# Mutating a helical minibinder against a DUF2190 family protein

The surface this binder covers is built mostly from loops, with a few strand residues among them. It belongs to a DUF2190 family protein from Alphaproteobacteria, and the sequence used here may be a single domain of that protein.

Target sequence: MAIPPVSYSRDTPKGYPGMIATTEPHHIISMVVAQASANIPFGRGVLFGTVEDTVALPTAIGKFAGVAVVDRTIPHEQGEAYKPFDQISVMKNGTIWVTALVAVAQGDDVYMTPTGTFTNVSNSDANQLLVGAEWATVTSGANQLAKLRLGVTK

Starting binder, 68 residues: SAREQLRREIRNLQVEMEAYAEDHREIMRELRERGDYERAARFQEFFERVMESYQREMRRLQERLRAA

Here is the predicted structure of the unmutated complex.
């Protein structure tokens, strides 16, 4: 009697940067990536651009517009990112998977770095506090996926 | 312990600093490829100020660790 040679290894389902994390009500707006913007990786924070209906990857502190939502129709060769002039989905309210730069705890303040990544410290005001945002996950180390909750009213 | 907490804070700051530097390189490359040298120069100036802030904070934490 022979044991079947096949064993199954199932990939554990995991969040992905820019993936909507819950079925809770959320608010996603459609914008255009500004001409002057660098490519915007999925799950990065974005600022309102200077042209109407545009957003850009941060290069300074500015007006937070939301988080870039993953778009599976974007070609893999583009590097999991939106490029200038792409139509981009931006979450203003809701819960979304992002990379937390460092270990975070539930309820920690959310700060956005000047390039649109996320942490829980101000770094002497170099990072921008996201009013109404909080971490909804606990992580144990650097660069782990975490749920970011946006638009928490007080 | 206080020493363990300070060591963790130092490691976290290093992670943030390295991530910021990597992003800066990539964004600068993209801006220069598009010929936007004015924005590249402004971002370089801003980057230098932020890196100085990281270095100041790093020194502060290391002094506290030495004293703990």
């Amino acid at each position: 009697m022979a044991i079947p040679p096949v064993s199954y290894s199932r990939d554990t389902p995991k969040g992905y940067p820019g993936m909507i994390a819950t079925t809770e009500p959320h608010h996603i707006i459609s914008m255009v990536v500004a001409q002057a913007s660098a490519n915007i990786p999925f799950g990065r924070g974005v600022l309102f651009g200077t042209v109407e209906d545009t957003v850009a990857l941060p290069t300074a502190i500015g007006k937070f517009a939301g988080v870039a939502v993953v778009d599976r129709t974007i070609p893999h060769e583009q590097g999991e990112a939106y490029k200038p002039f792409d139509q981009i989905s931006v979450m203003k309210n809701g819960t979304i998977w992002v990379t937390a730069l460092v270990a975070v705890a539930q309820g920690d303040d959310v700060y956005m770095t000047p390039t649109g990544t996320f942490t829980n410290v101000s770094n002497s005001d170099a990072n921008q506090l996201l009013v109404g945002a909080e971490w909804a996950t606990v992580t144990s180390g650097a660069n782990q996926l975490a749920k970011l909750r946006l638009g928490v009213t007080k | 312990s206080a020493r363990e907490q300070l060591r963790r804070e130092i490691r976290n700051l290093q992670v943030e600093m390295e991530a910021y530097a990597e992003d800066h390189r990539e964004i600068m490359r993209e801006l220069r490829e598009r010929g936007d040298y004015e924005r590249a120069a402004r971002f370089q100036e801003f980057f230098e100020r932020v890196m100085e802030s990281y270095q100041r904070e790093m020194r502060r934490l290391q002094e506290r660790l030495r004293a703990a």

The binder meets the target with two helices. The first runs from the target's Val102 and Ala142, past Thr115 and Arg44, to Ala38 and Asn39. The second returns by way of the target's Ala36, Thr59 and Ala60 to Asn123.

Every structure and outcome here comes from computation, with no laboratory measurement behind it. Each variant adds one mutation to the incumbent, the best design so far, and is judged against it. Mutated residues always belong to the binder.

## Aspartate in place of Val15

Val15, on the first helix, rests against the target's Ala142. Aspartate in its place is predicted to be severely deleterious, and the starting design remains the incumbent. The variant has no reliable placement on the target, so its contacts cannot be read. A carboxylate is costly to remove from water, and an alanine methyl group probably offers little in return.

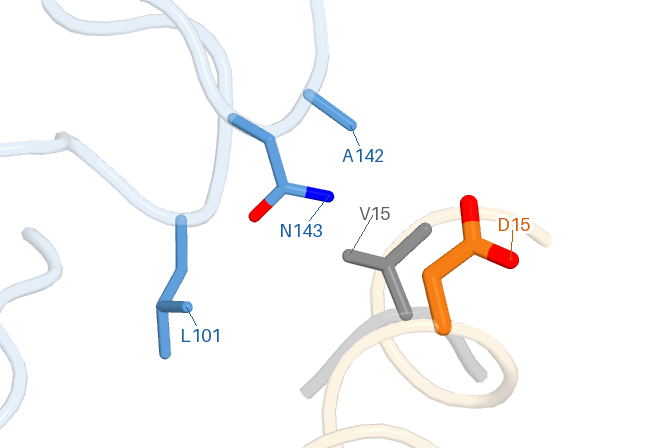
Aspartate in place of Val15, laid onto the earlier design's pose near the target's Leu101, Ala142 and Asn143, with the old side chain gray, the new one orange and target residues blue. These views use one predicted model apiece and draw its polar contacts as dashes; the text goes by what most predictions agree on, which may be fewer bonds.

## Histidine in place of Phe46

On the second helix, Phe46 lies against the target's Ala60 and Pro114. Histidine here is predicted to be beneficial, and this variant becomes the incumbent. His46 keeps Ala60 but leaves Pro114. Elsewhere, the binder's Glu16 loses the target's Val102, and the binder's Val50 loses the target's Ala126. A smaller, more polar ring may suit this spot, although lost contacts do not by themselves explain a gain.

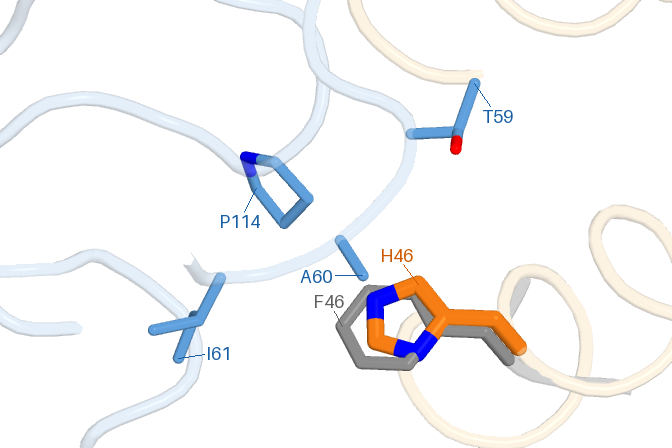
Histidine in place of Phe46, with the target's Thr59, Ala60, Ile61 and Pro114.

## Aspartate in place of Val15, with His46 present

In the new incumbent, Val15 still touches the target's Ala142. Aspartate on this background is expected to give a weaker binder and is not kept. Asp15 does reach Ala142, and the binder's Ser53 gains hydrogen bonds to the target's Asn123, including its backbone. The penalty is milder than before but points the same way, suggesting that this nonpolar contact suits valine better than a charged group.

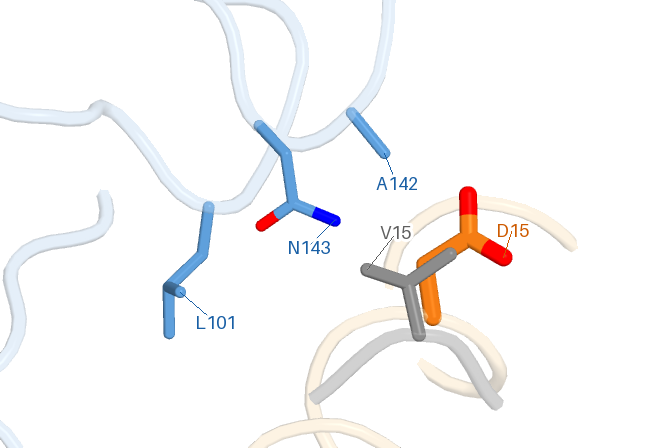
Aspartate in place of Val15, with the target's Leu101, Ala142 and Asn143.

## Serine in place of Tyr20

Tyr20, midway along the first helix, covers the target's Pro114 and Thr115. With serine there, the variant is expected to be a much weaker binder, so tyrosine stays. No dependable complex emerges. Aromatic rings pack well against proline, and serine is probably too short to cover this loop.

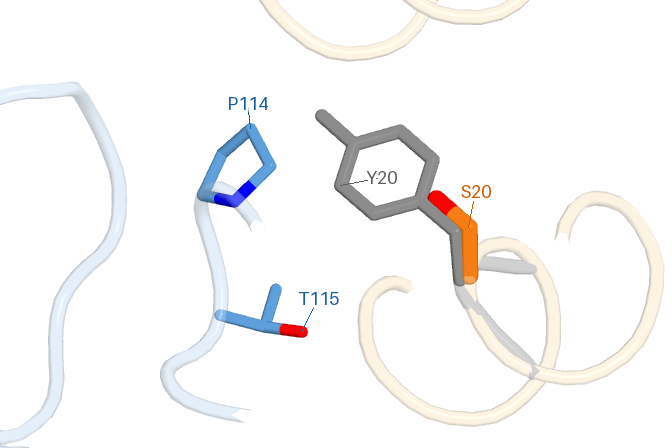
Serine in place of Tyr20, laid onto the earlier design's pose beside the target's Pro114 and Thr115.

## Isoleucine in place of Phe43

Phe43, on the second helix, contacts the target's Thr59 and Thr115. Isoleucine is predicted to be strongly advantageous, and it joins His46 in the incumbent. Ile43 touches only Thr59, which the binder's Ile27 now reaches as well. The smaller side chain may let both helices settle around this threonine while keeping the contact nonpolar.

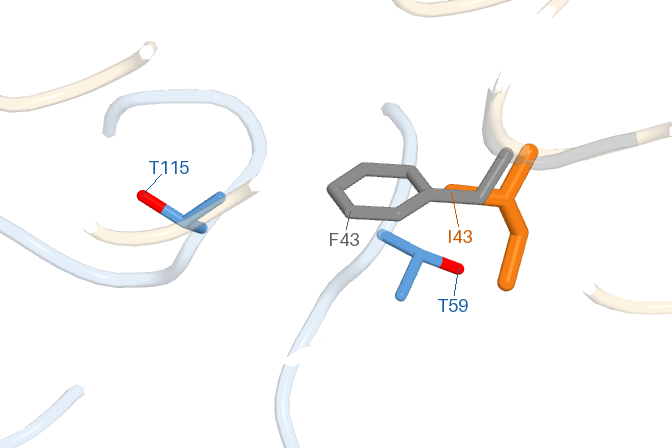
Isoleucine in place of Phe43, with the target's Thr59 and Thr115.

## Leucine in place of Arg39

Near the start of the second helix, Arg39 leans on the target's Ala36. The change to leucine is predicted to be deleterious and is set aside. Leu39 also touches Ala36, so the contacts do not explain the loss. Arginine may be better suited to the edge of an interface, where its stem can pack while its charge stays in water.

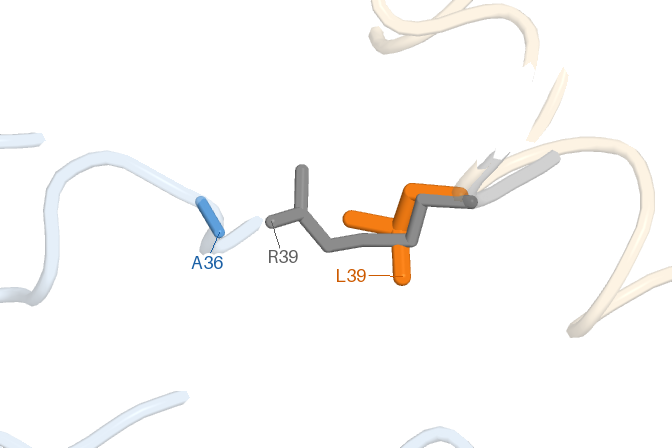
Leucine in place of Arg39, with the target's Ala36.

## Histidine in place of Arg60

Arg60 sits late in the second helix and makes no lasting contact with the target. Histidine is predicted to be neutral, leaving the incumbent as it is. His60 forms no persistent contact either, which fits a position outside the main interface.

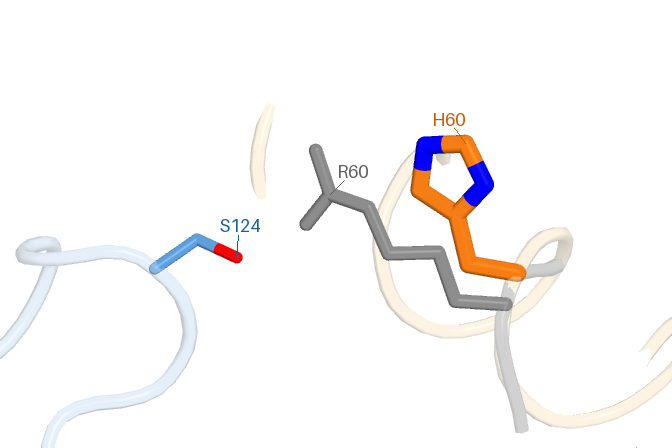
Histidine in place of Arg60, with the target's Ser124.

## Phenylalanine in place of Ser53

Ser53, on the second helix, only grazes the target's Asn123 and Ser124. The mutation to phenylalanine is predicted to be highly damaging and is dropped. How this variant would sit on the target is uncertain. A large nonpolar ring may crowd the polar loop that serine just reaches.

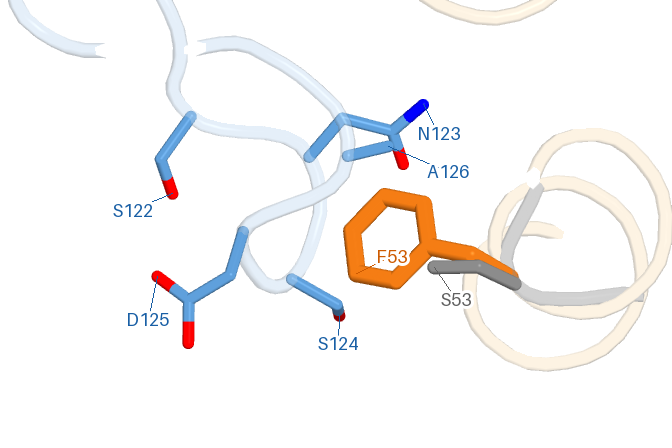
Phenylalanine in place of Ser53, laid onto the earlier design's pose beside the target's loop from Ser122 to Ala126.

## Threonine in place of Glu30

Late in the first helix, Glu30 lies against the target's Ala38 and Asn39 and hydrogen-bonds to the Asn39 backbone. Threonine is expected to make a far weaker binder, so glutamate remains. Thr30 holds no stable contact with the target, and the binder's Ile27 loses Ala38 too. Glutamate's length seems to be what lets it both pack against the loop and reach its backbone.

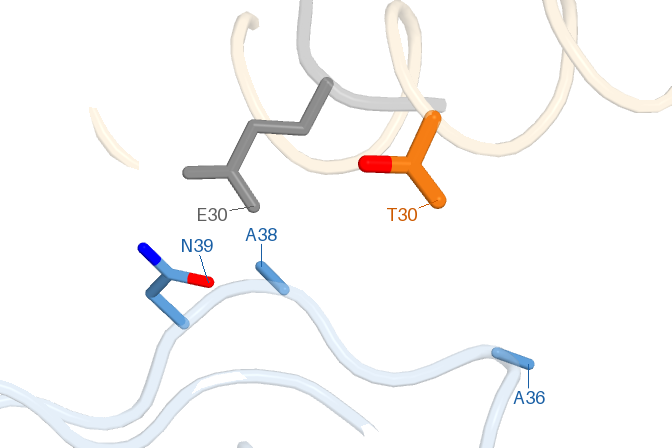
Threonine in place of Glu30, with the target's Ala36, Ala38 and Asn39.

## Asparagine in place of Ser53

The incumbent's Ser53 brushes the target's Asn123 and Ser124. Asparagine is predicted to be tolerated, with too little change to displace the incumbent. Asn53 makes no consistent contact, and the binder's Ile27 no longer touches the target's Thr115. Taken with phenylalanine, this suggests that the position contributes little and accepts a modest polar side chain more readily than a bulky ring.

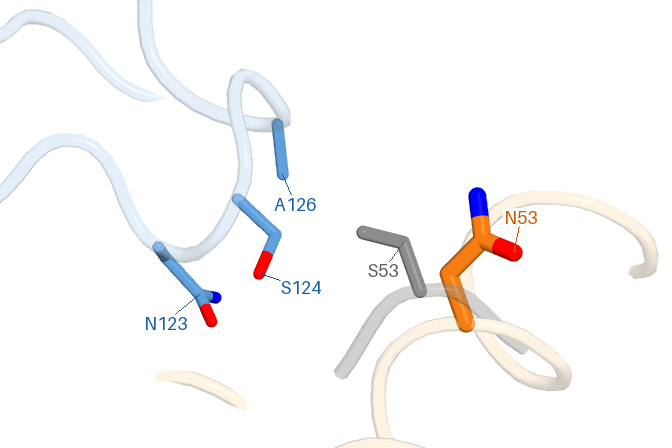
Asparagine in place of Ser53, with the target's Asn123, Ser124 and Ala126.

## Glutamine in place of Arg60

Arg60 still has no regular partner on the target. Glutamine in its place is predicted to be severely deleterious and is not carried forward. The variant cannot be positioned with confidence. Contacts offer no explanation, and because histidine is tolerated, a simple need for arginine's charge is unlikely.

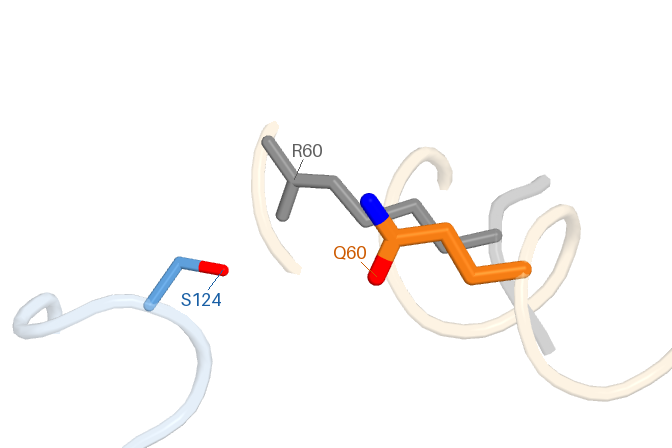
Glutamine in place of Arg60, with the target's Ser124.

## Serine in place of Glu16

In the incumbent, Glu16 on the first helix packs against the target's Thr119 and hydrogen-bonds to both Thr119 and Asn127. Serine is predicted to be neutral, and the incumbent stands. Ser16 only skims the target's Leu101, Val102 and Asn123. The glutamate's hydrogen bonds thus appear to bring little net benefit, perhaps because they only offset the cost of holding a charge near nonpolar residues.

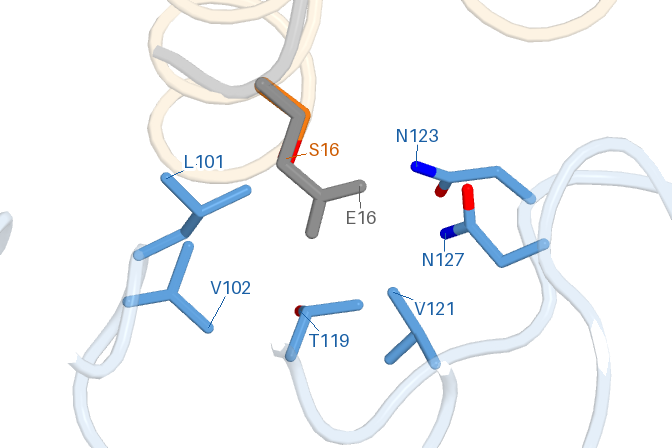
Serine in place of Glu16, with the target's Leu101, Val102, Thr119, Asn123 and Asn127.

## Methionine in place of Asn12

Asn12, one helical turn before Glu16, rests on the target's Val102. The methionine variant is expected to be a much weaker binder and is discarded. It yields no trustworthy bound structure. Methionine is a plausible partner for valine, so the cause is unclear, although its extra length may be hard to accommodate.

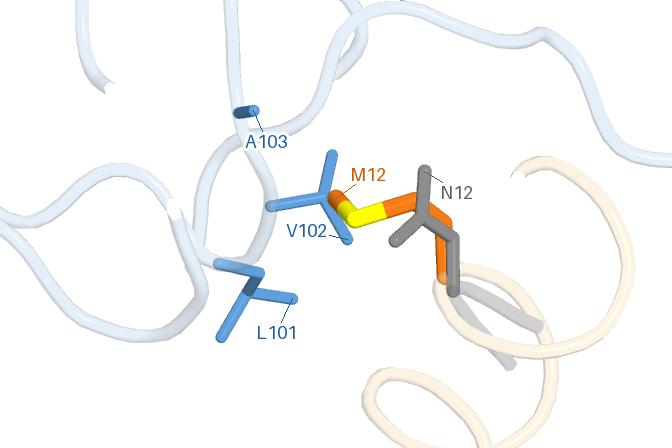
Methionine in place of Asn12, laid onto the earlier design's pose near the target's Leu101, Val102 and Ala103.

## Isoleucine in place of Glu16

Glu16 still packs on the target's Thr119, with hydrogen bonds to that residue and Asn127. Isoleucine is predicted to be strongly beneficial, and the incumbent now carries Ile16, Ile43 and His46. Ile16 gives up the hydrogen bonds and nestles against the target's Leu101, Val102 and Thr119. This patch apparently rewards nonpolar packing, which serine is too small to supply and glutamate supplies only with a charge attached.

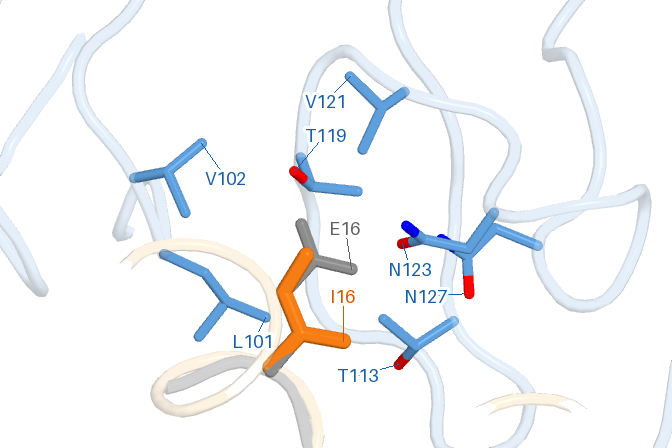
Isoleucine in place of Glu16, with the target's Leu101, Val102, Thr119 and Asn127.

## Methionine in place of Arg34

At the end of the first helix, Arg34 hydrogen-bonds to the backbone of the target's Ser37. Methionine is predicted to be tolerated but brings no clear gain, so arginine stays. Met34 makes only glancing contact with the target's Gln35 and Ser37. The lost hydrogen bond is probably worth little at the rim, where water can replace it.

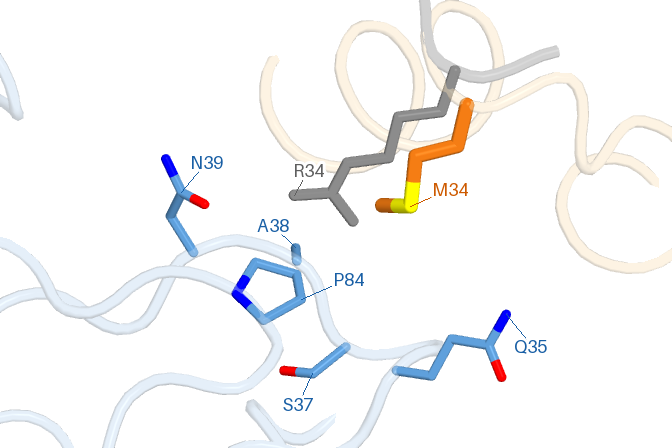
Methionine in place of Arg34, with the target's Gln35, Ser37, Asn39 and Pro84.

## Tryptophan in place of Asp23

Asp23, on the first helix, forms a salt bridge with the target's Arg44, and both packs against and hydrogen-bonds to its Thr115. Tryptophan is predicted to be very damaging and is not adopted. No convincing binding arrangement is found. The mutation removes Arg44's charged partner and adds considerable bulk, either of which could be responsible.

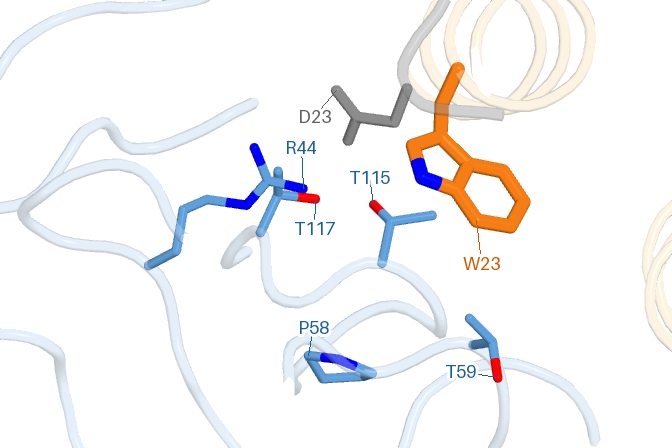
Tryptophan in place of Asp23, with the target's Arg44, Thr59, Thr115 and Thr117.

## Phenylalanine in place of Ile16

Ile16 sits against the target's Leu101, Val102 and Thr119. With phenylalanine, the variant is expected to be a far weaker binder, and isoleucine is retained. Its placement on the target is unresolved. Both side chains are hydrophobic, so shape is the likely difference: a rigid ring may not fit where a compact branched chain does.

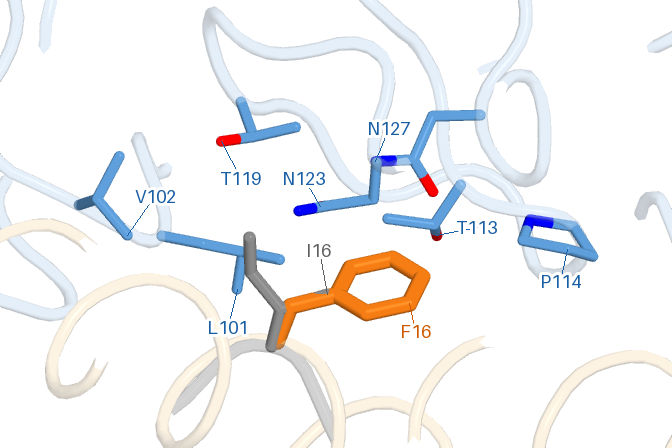
Phenylalanine in place of Ile16, laid onto the earlier design's pose among the target's Leu101, Val102, Pro114 and Thr119.

## Methionine in place of Asp23

Asp23 pairs with the target's Arg44 by charge and with its Thr115 by packing and a hydrogen bond. Methionine is predicted to be strongly deleterious, and the incumbent is unchanged. The complex is too uncertain for contacts to be assigned. Since a slim, flexible side chain fares poorly just as tryptophan does, loss of the carboxylate is a likelier shared cause than bulk alone.

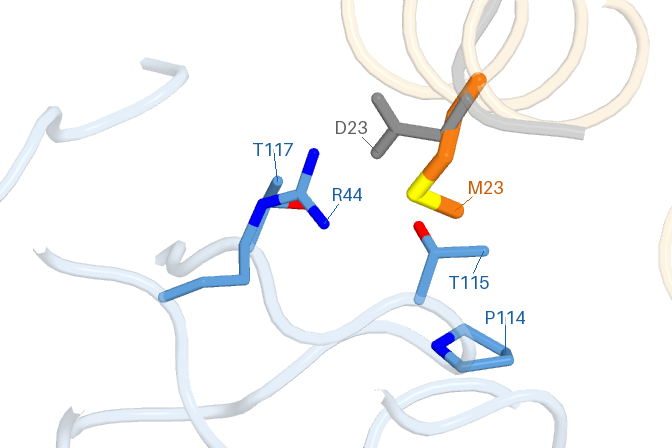
Methionine in place of Asp23, laid onto the earlier design's pose near the target's Arg44, Pro114, Thr115 and Thr117.

## The resulting design

The best design overall has isoleucine in place of Glu16, isoleucine in place of Phe43 and histidine in place of Phe46. It is expected to be a much stronger binder than the starting design, and its interface is modelled with confidence.

Final binder: SAREQLRREIRNLQVIMEAYAEDHREIMRELRERGDYERAARIQEHFERVMESYQREMRRLQERLRAA

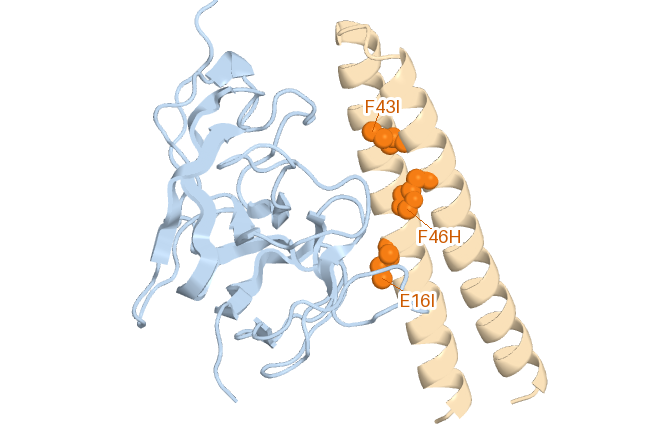
The whole final complex, with the target pale blue, the binder pale orange and the side chains that differ from the start as orange spheres.

## What this target wants from a binder

The predictions favor a first helix that combines specific polar contacts with well-sized packing. Its polar anchors are Asp23, facing the target's Arg44 and Thr115, and Glu30, which reaches the backbone of the target's Asn39. Tyr20 supplies a ring over the target's Pro114 and Thr115. Ile16 offers a compact nonpolar group to the target's Leu101, Val102 and Thr119, with Val15 and Asn12 worth keeping beside it.

On the second helix, the predictions prefer isoleucine at position 43 against the target's Thr59 and histidine at position 46 against its Ala60, each over phenylalanine. Arginine is favored over leucine at position 39. There is some latitude for methionine at binder position 34 and asparagine at 53.

The changes predicted to weaken binding, and so best avoided, include aspartate at binder position 15, phenylalanine at 16 or 53, short side chains at 20 or 30, and nonpolar replacements for Asp23. Methionine at 12 and glutamine at 60 are also disfavored, for reasons the contacts leave open.